# Shaping a nanobody against a plant ACB domain

The target is an ACB domain-containing protein from land plants (Embryophyta).

Target sequence: MGLQEDFEDHAEKAKTLPENTSNESKLILYGLYKQATVGDVNTSRPGIFNQRDRAKWDAWKAVEGKSKEEAMSDYITKVKQLQEEAAAAGAS

Starting nanobody, numbered sequentially rather than by an antibody scheme: QVQLQESGGGLEQPGGSLRLSCATSGVSFLIHTQGWYRQAPGKQRELVATFDHPILEDYADFVEGRFTISRDNAKNTVYLQMNGLRPEDTAVYYCHAVTSRRGSTEGYDYWGQGTQVTVSS

Predicted structure:
Amino acid sequence: MGLQEDFEDHAEKAKTLPENTSNESKLILYGLYKQATVGDVNTSRPGIFNQRDRAKWDAWKAVEGKSKEEAMSDYITKVKQLQEEAAAAGAS
Amino acid sequence: QVQLQESGGGLEQPGGSLRLSCATSGVSFLIHTQGWYRQAPGKQRELVATFDHPILEDYADFVEGRFTISRDNAKNTVYLQMNGLRPEDTAVYYCHAVTSRRGSTEGYDYWGQGTQVTVSS
């Protein structure tokens, strides 16, 4: 199974994470996903009145410089970690 | 080809509730974003709520906690639960998705035909 296919499978698996998965974790996944599919952040930081958009931008900026392949690998790892945490909590 | 079909719109009283559905059909695709936009007469189409890349829930400020986006992955359906409806929520609500075929970097932008929500006092 190639890295691209594995990444795509875990993007689908991420949809089954519990609704109580923290916003911090969802933002980490968002940033890695954007890096894996788009590359480095290519927009200016949103203004202070757009706090939700700023949080998304900051999550993407935090992974700037990772290769597409590194971001995919990190995404897969993070999804697996969250799945293990959910299973350990009995929330499944 | 990806197709989006909205349902669940209608006429409600202020304070009422509606649940919109967006069923997705098509072959072998990866959905990067999917969610809801709305357009009132004479206004520009505006974001309401999305699942963004692909699990981050993102709501427009005007939602103010009244709407909840959710999904049923087995049915390839995304929902918008609309509570506390106000007359200003009157609009056509459109399902929207940004997708790519698996194994491809080529992305596509899809819209449903829309479902009317009318809130009258």

All structures here, and all judgments of whether a change strengthens, weakens or maintains binding, are computed rather than measured.

## CDR1 and CDR2 around the target's tyrosines

The first mutant, I31W in CDR1, is predicted to bind far worse than the starting nanobody, which remains our template. The isoleucine only grazes target K15 and Y33, whereas tryptophan rests against K15 and makes a backbone hydrogen bond to Y33. In CDR2, binder H53 trades target Y30 and K34 for A11 and Y75, suggesting that the larger ring displaces it.

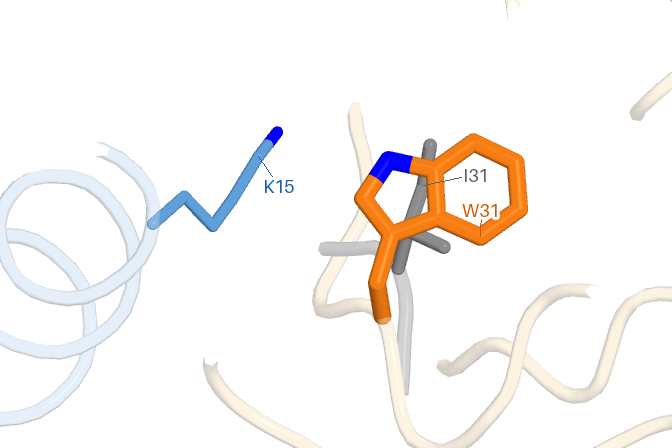
I31W beside target K15, with the old side chain gray, the new one orange and target residues blue. Throughout, dashed lines are the polar contacts of just the one model drawn; some don't hold up in repeat predictions, and the text doesn't count them.

Pairing I31W with H53A in CDR2 is predicted to be harmless but no gain, so the template stays. W31 now only brushes target K15 and Y33, while A53 keeps the histidine's contacts with target Y30 and Y33 and gives up K34. Since H53A alone separates this mutant from the first, the small side chain probably makes room for tryptophan.

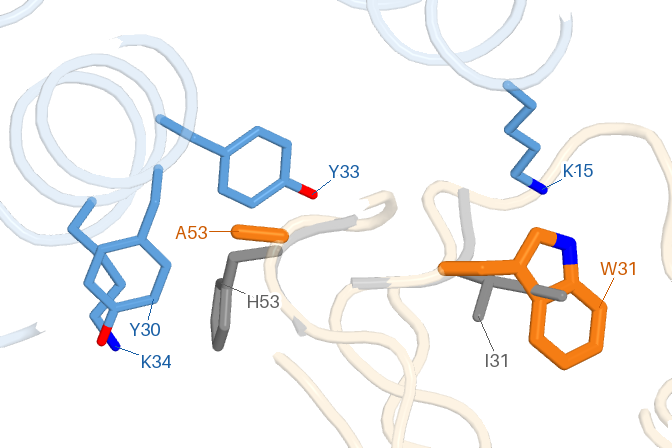
H53A and I31W with target K15, Y30, Y33 and K34.

Two CDR2 changes, I55L and Y59S, together underperform the template in silico. Leucine retains target A14 and K26 but misses K15, which also loses its packing with framework N73. Serine drops the backbone hydrogen bond from position 59 to target R52. Either loss could be responsible.

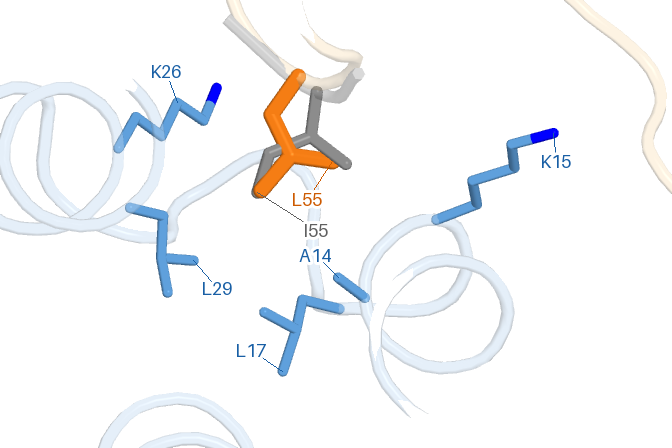
I55L among target A14, K15, L17, K26 and L29.

H53A combined with E57I, also in CDR2, is predicted to bind better and becomes the template. Alanine again sits against target Y30 and Y33 without reaching K34. Position 57 exchanges a salt bridge with target K26 for a backbone hydrogen bond to target R52. That bridge appears dispensable, though this comparison cannot divide the credit between the changes.

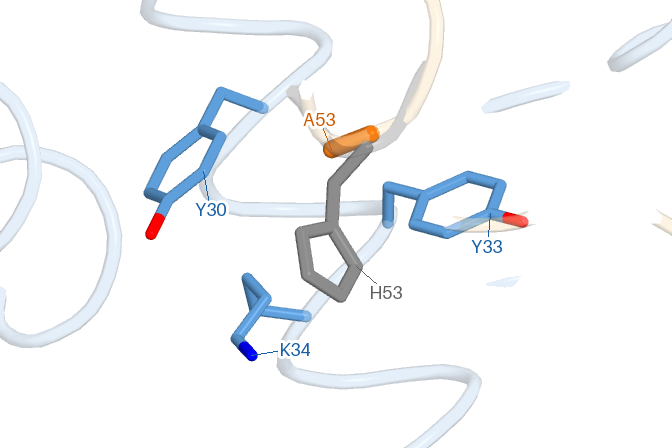
H53A beside target Y30, Y33 and K34.

On this template, I31W is predicted to be helpful, and it is carried forward. The tryptophan itself only skims target E12, K15 and Y33, where isoleucine skimmed Y33. The gains lie with its CDR1 neighbours: F29 meets target E8, L30 meets target F7, and H32 meets target T37. I infer that W31 positions the loop, at least once H53 is out of the way. This mutant differs from the neutral second one only by E57I, so that change seems to contribute too.

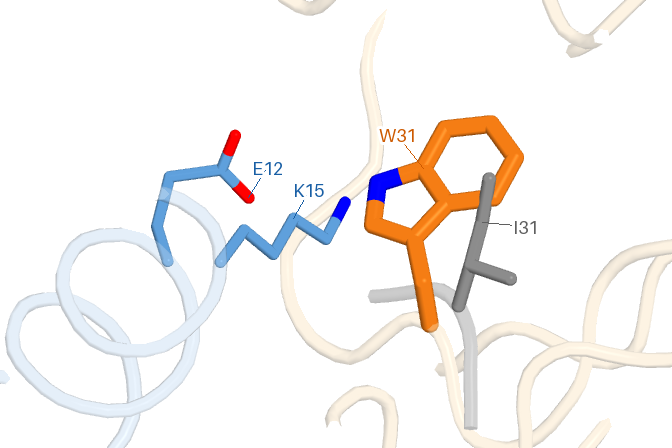
I31W near target E12 and K15.

## The surfaces around target E8 and K56

Changing F29L in CDR1 and D52S in CDR2 is predicted to be very harmful. In the template, F29 lies against target E8 and D52 forms a salt bridge with target K56, which neutral serine cannot reproduce. The mutant cannot be placed reliably on the target, however, so its contacts offer no way to assign blame.

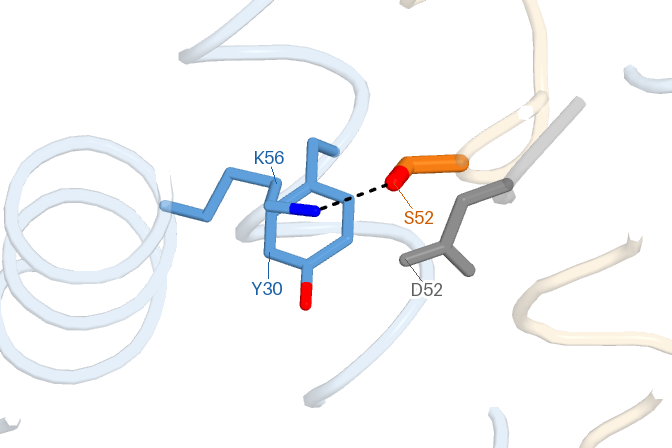
D52S with target Y30 and K56.

The CDR1 pair F29I and L30F underperforms badly in silico. I29 loses the contact with target E8, while F30 leaves target F7 and spreads across E8, A11, E12 and Y33. Binder H32 meanwhile stops packing against target Y33 and T37, so the new ring may win its contacts at the expense of the rest of the loop.

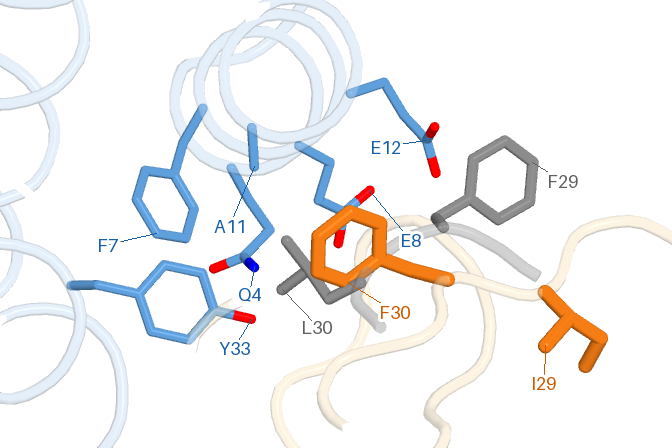
L30F and F29I with target Q4, F7, E8, A11, E12 and Y33.

A mutant with L56F in CDR2 and T105S in CDR3 is predicted to bind far worse. Phenylalanine keeps target K26, Y30 and K56 and adds L27 and R52, but serine, lacking threonine's methyl group, hardly reaches target T37. Binder L30 also comes away from target F7 and E8. Extra bulk at one site or lost support at the other could unseat it.

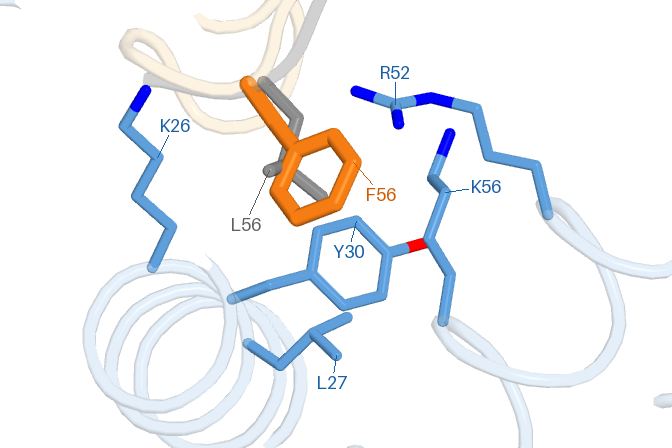
L56F among target K26, L27, Y30, R52 and K56.

Next come W31V in CDR1 and A53I in CDR2, predicted to be strongly harmful together. Isoleucine recovers target K34 alongside the two tyrosines, while valine retains only a faint contact with target Y33. The packing that binder F29, L30 and H32 gained with tryptophan disappears, which fits W31 supporting the loop, although A53I may share the blame.

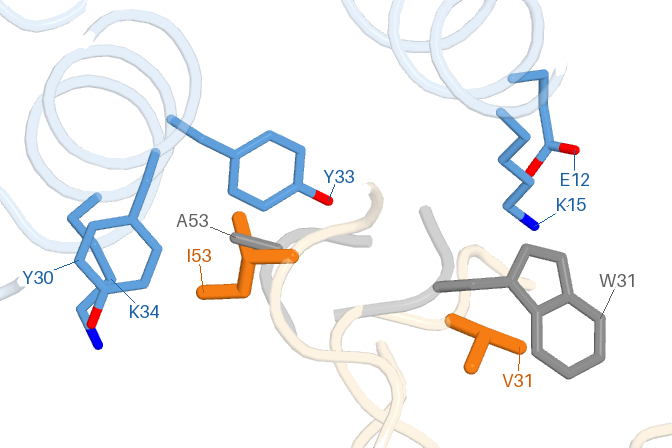
A53I and W31V with target E12, K15, Y30, Y33 and K34.

A53E alone is predicted to bind much worse. Alanine contacts both target Y30 and Y33, but glutamate keeps only Y33, and binder P54 and I55 change partners. A carboxylate is costly to strip of water, and with no salt bridge to repay that cost, it probably suits this aromatic patch poorly.

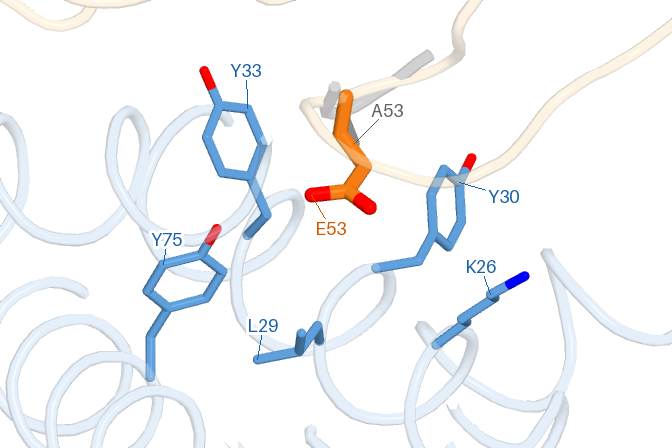
A53E among target K26, L29, Y30, Y33 and Y75.

Taken by itself, L30F also falls far below the template in silico. The ring keeps target E8 and swaps F7 for A11 and Y33, while binder F29 loses target E8 and binder H32 loses target T37. The earlier double mutant therefore did not need F29I to fare badly. Leucine seems to fit here without disturbing its neighbours.

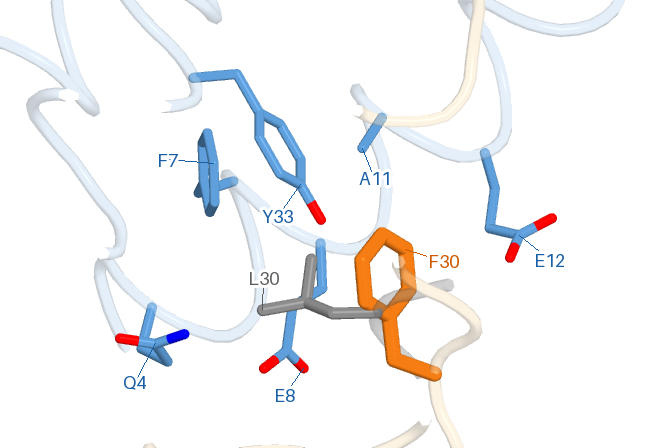
L30F with target Q4, F7, E8, A11, E12 and Y33.

Making both positions polar, with F29T and L30E, is predicted to be very harmful. Threonine has no stable contact where phenylalanine met target E8. The glutamate loses target F7 and lies against E8, so repulsion between the two acids is a plausible cost, on top of the lost hydrophobic packing.

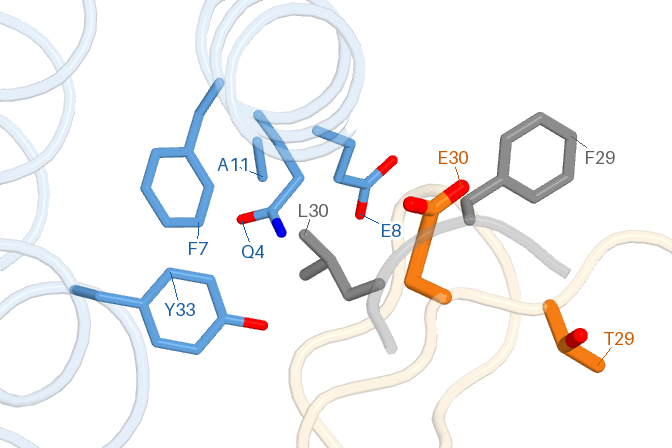
L30E and F29T with target Q4, F7, E8, A11 and Y33.

## CDR3 and the neighbouring loops

With D58N in CDR2 and R102Y in CDR3, the nanobody is predicted to bind far worse. D58 had formed salt bridges with target R52 and K56, which asparagine merely brushes. R102 had paired with target E8 and D9, whereas tyrosine lies against target A36 through G39 and K68 in a shifted pose. These charge pairs probably help orient the binder, but their separate importance is unresolved.

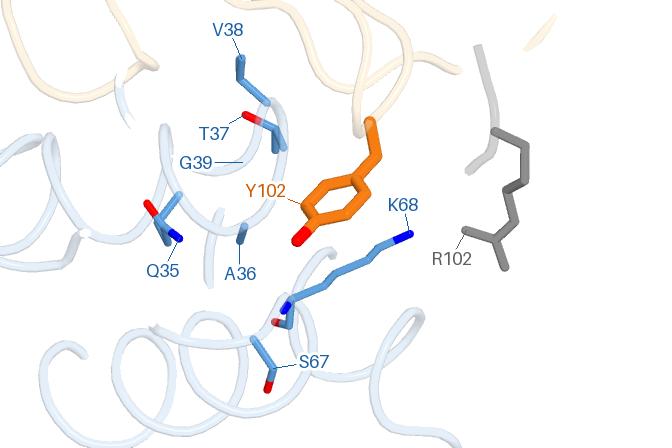
R102Y near target Q35 through G39, S67 and K68, with the old binder laid onto the new pose.

Enlarging both CDR1 and CDR2, through L30F and A53W, is predicted to be severely harmful. No reliable pose emerges to show what replaces leucine's contacts with target F7 and E8, or alanine's with target Y30 and Y33. Tryptophan may crowd the tyrosines, but L30F is already damaging alone.

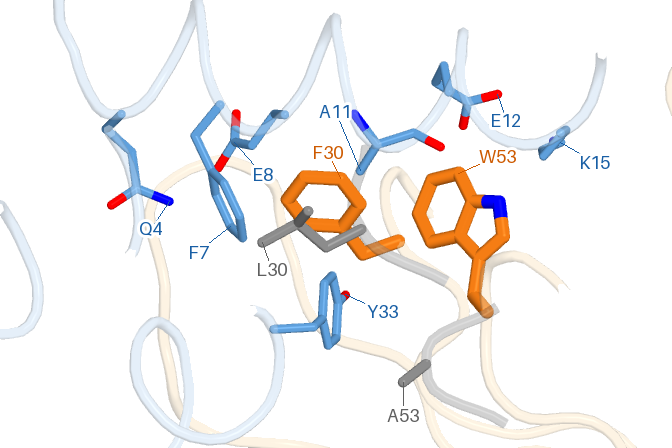
L30F and A53W with target residues including F7, E8, K15 and Y33.

The chemically conservative pair W31Y in CDR1 and T105S in CDR3 underperforms by a wide margin in silico. Tyrosine just grazes target Y33, and binder F29 and L30 lose target E8 and F7 respectively, as in the mutant carrying V31. Serine again loosens the contact with target T37. A smaller aromatic may not substitute for tryptophan, though neither change is tested alone.

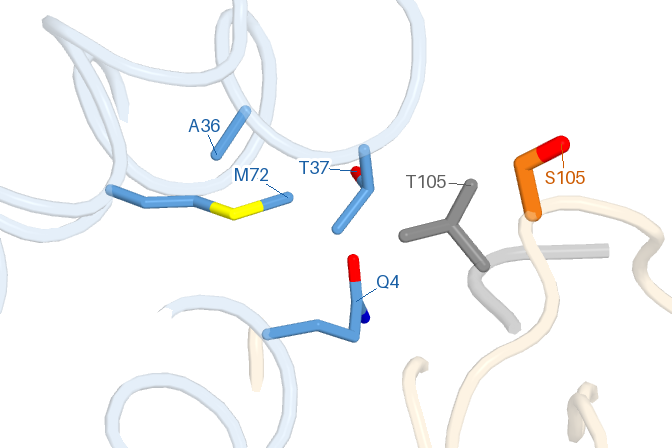
T105S with target Q4, A36, T37 and M72.

The single CDR3 change G103I is predicted to bind far worse. Glycine makes a backbone hydrogen bond to target E8, while isoleucine makes no lasting contact. Binder R101 gains a salt bridge with target E8, but F29, L30 and R102 of the binder all lose packing. Glycine may permit a turn that a branched residue cannot adopt.

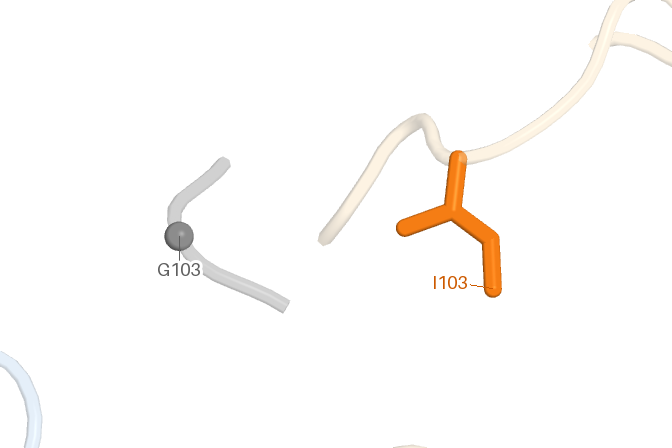
G103I, with the old binder laid onto the new pose and no target residue near enough to draw.

## The CDR2 turn near target K15

T33N in CDR1 together with P54G in CDR2 outperforms the template in silico and replaces it. Binder position 33 has no steady contact before or after. Proline had rested on target K15 and Y33, and glycine only skims K15, yet binder D52 and I55 both gain packing against target Y30. A more flexible turn may let them settle there, despite binder D58 approaching the like-charged target D53. An indirect contribution from T33N remains possible.

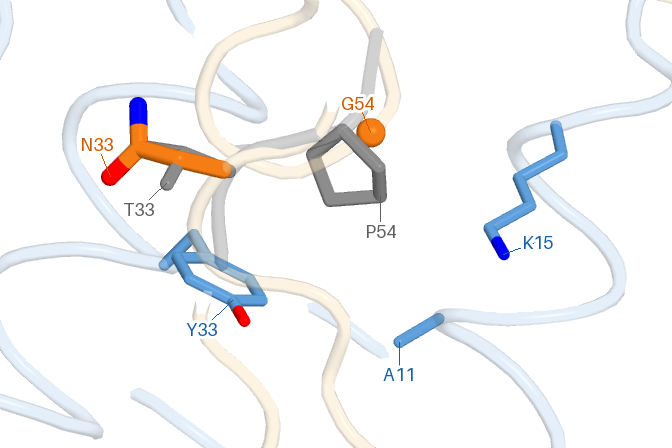
P54G and T33N with target A11, K15 and Y33.

The CDR2 changes D52M and G54S are predicted to be very harmful and are not kept. Methionine preserves the contact with target Y30 but loses the salt bridge to target K56. Serine adds a hydrogen bond to the backbone of target A11, while binder I55 leaves target A14 and Y30 for L17. The missing charge, the altered turn or both could explain the drop.

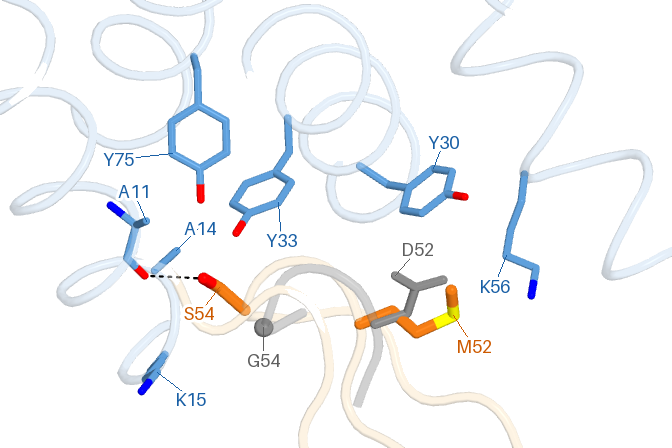
G54S and D52M with target residues including A11, A14, Y30 and K56.

## The interface as a whole

The best design carries I31W, T33N, H53A, P54G and E57I, and is predicted to bind far better than the starting nanobody, with a confidently modelled interface.

Final sequence: QVQLQESGGGLEQPGGSLRLSCATSGVSFLWHNQGWYRQAPGKQRELVATFDAGILIDYADFVEGRFTISRDNAKNTVYLQMNGLRPEDTAVYYCHAVTSRRGSTEGYDYWGQGTQVTVSS

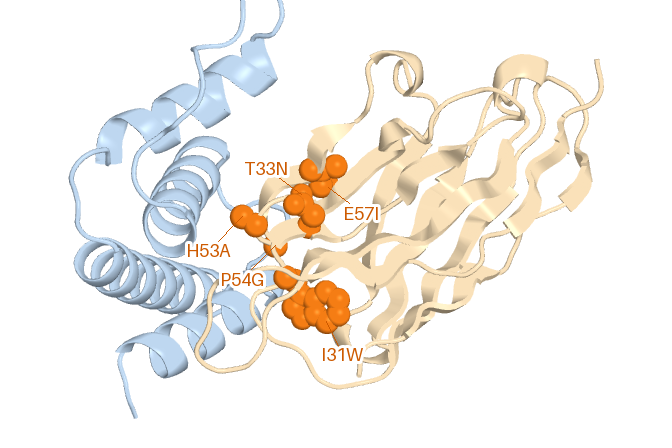
The final complex, with the target pale blue, the binder pale orange and side chains that differ from the start as orange spheres.

The predictions favor a compact CDR2 against target Y30 and Y33: a small, uncharged alanine at binder position 53, glycine at 54 (tested only alongside N33), and aliphatic I55 and L56. Binder I57 adds a backbone hydrogen bond to target R52. In CDR1 they favor F29 and L30 against target F7 and E8, H32 hydrogen-bonded to target Y33, and tryptophan at 31, provided position 53 is small.

Around this packing, the favored binder matches the target's charges, with acidic D52 and D58 facing target K56 and basic R102 facing target E8 and D9. It also keeps G103 for its backbone bond to target E8, and T105 against target T37. Support for those charges and for T105 comes only from paired changes.

The modelled results argue against phenylalanine or an acid at binder position 30, charge or added bulk at 53, a branched residue at 103, and removal of the remaining salt bridges. Larger side chains often touch more of this target while their neighbours lose contact, so the predictions favor residues that let each loop seat as a whole.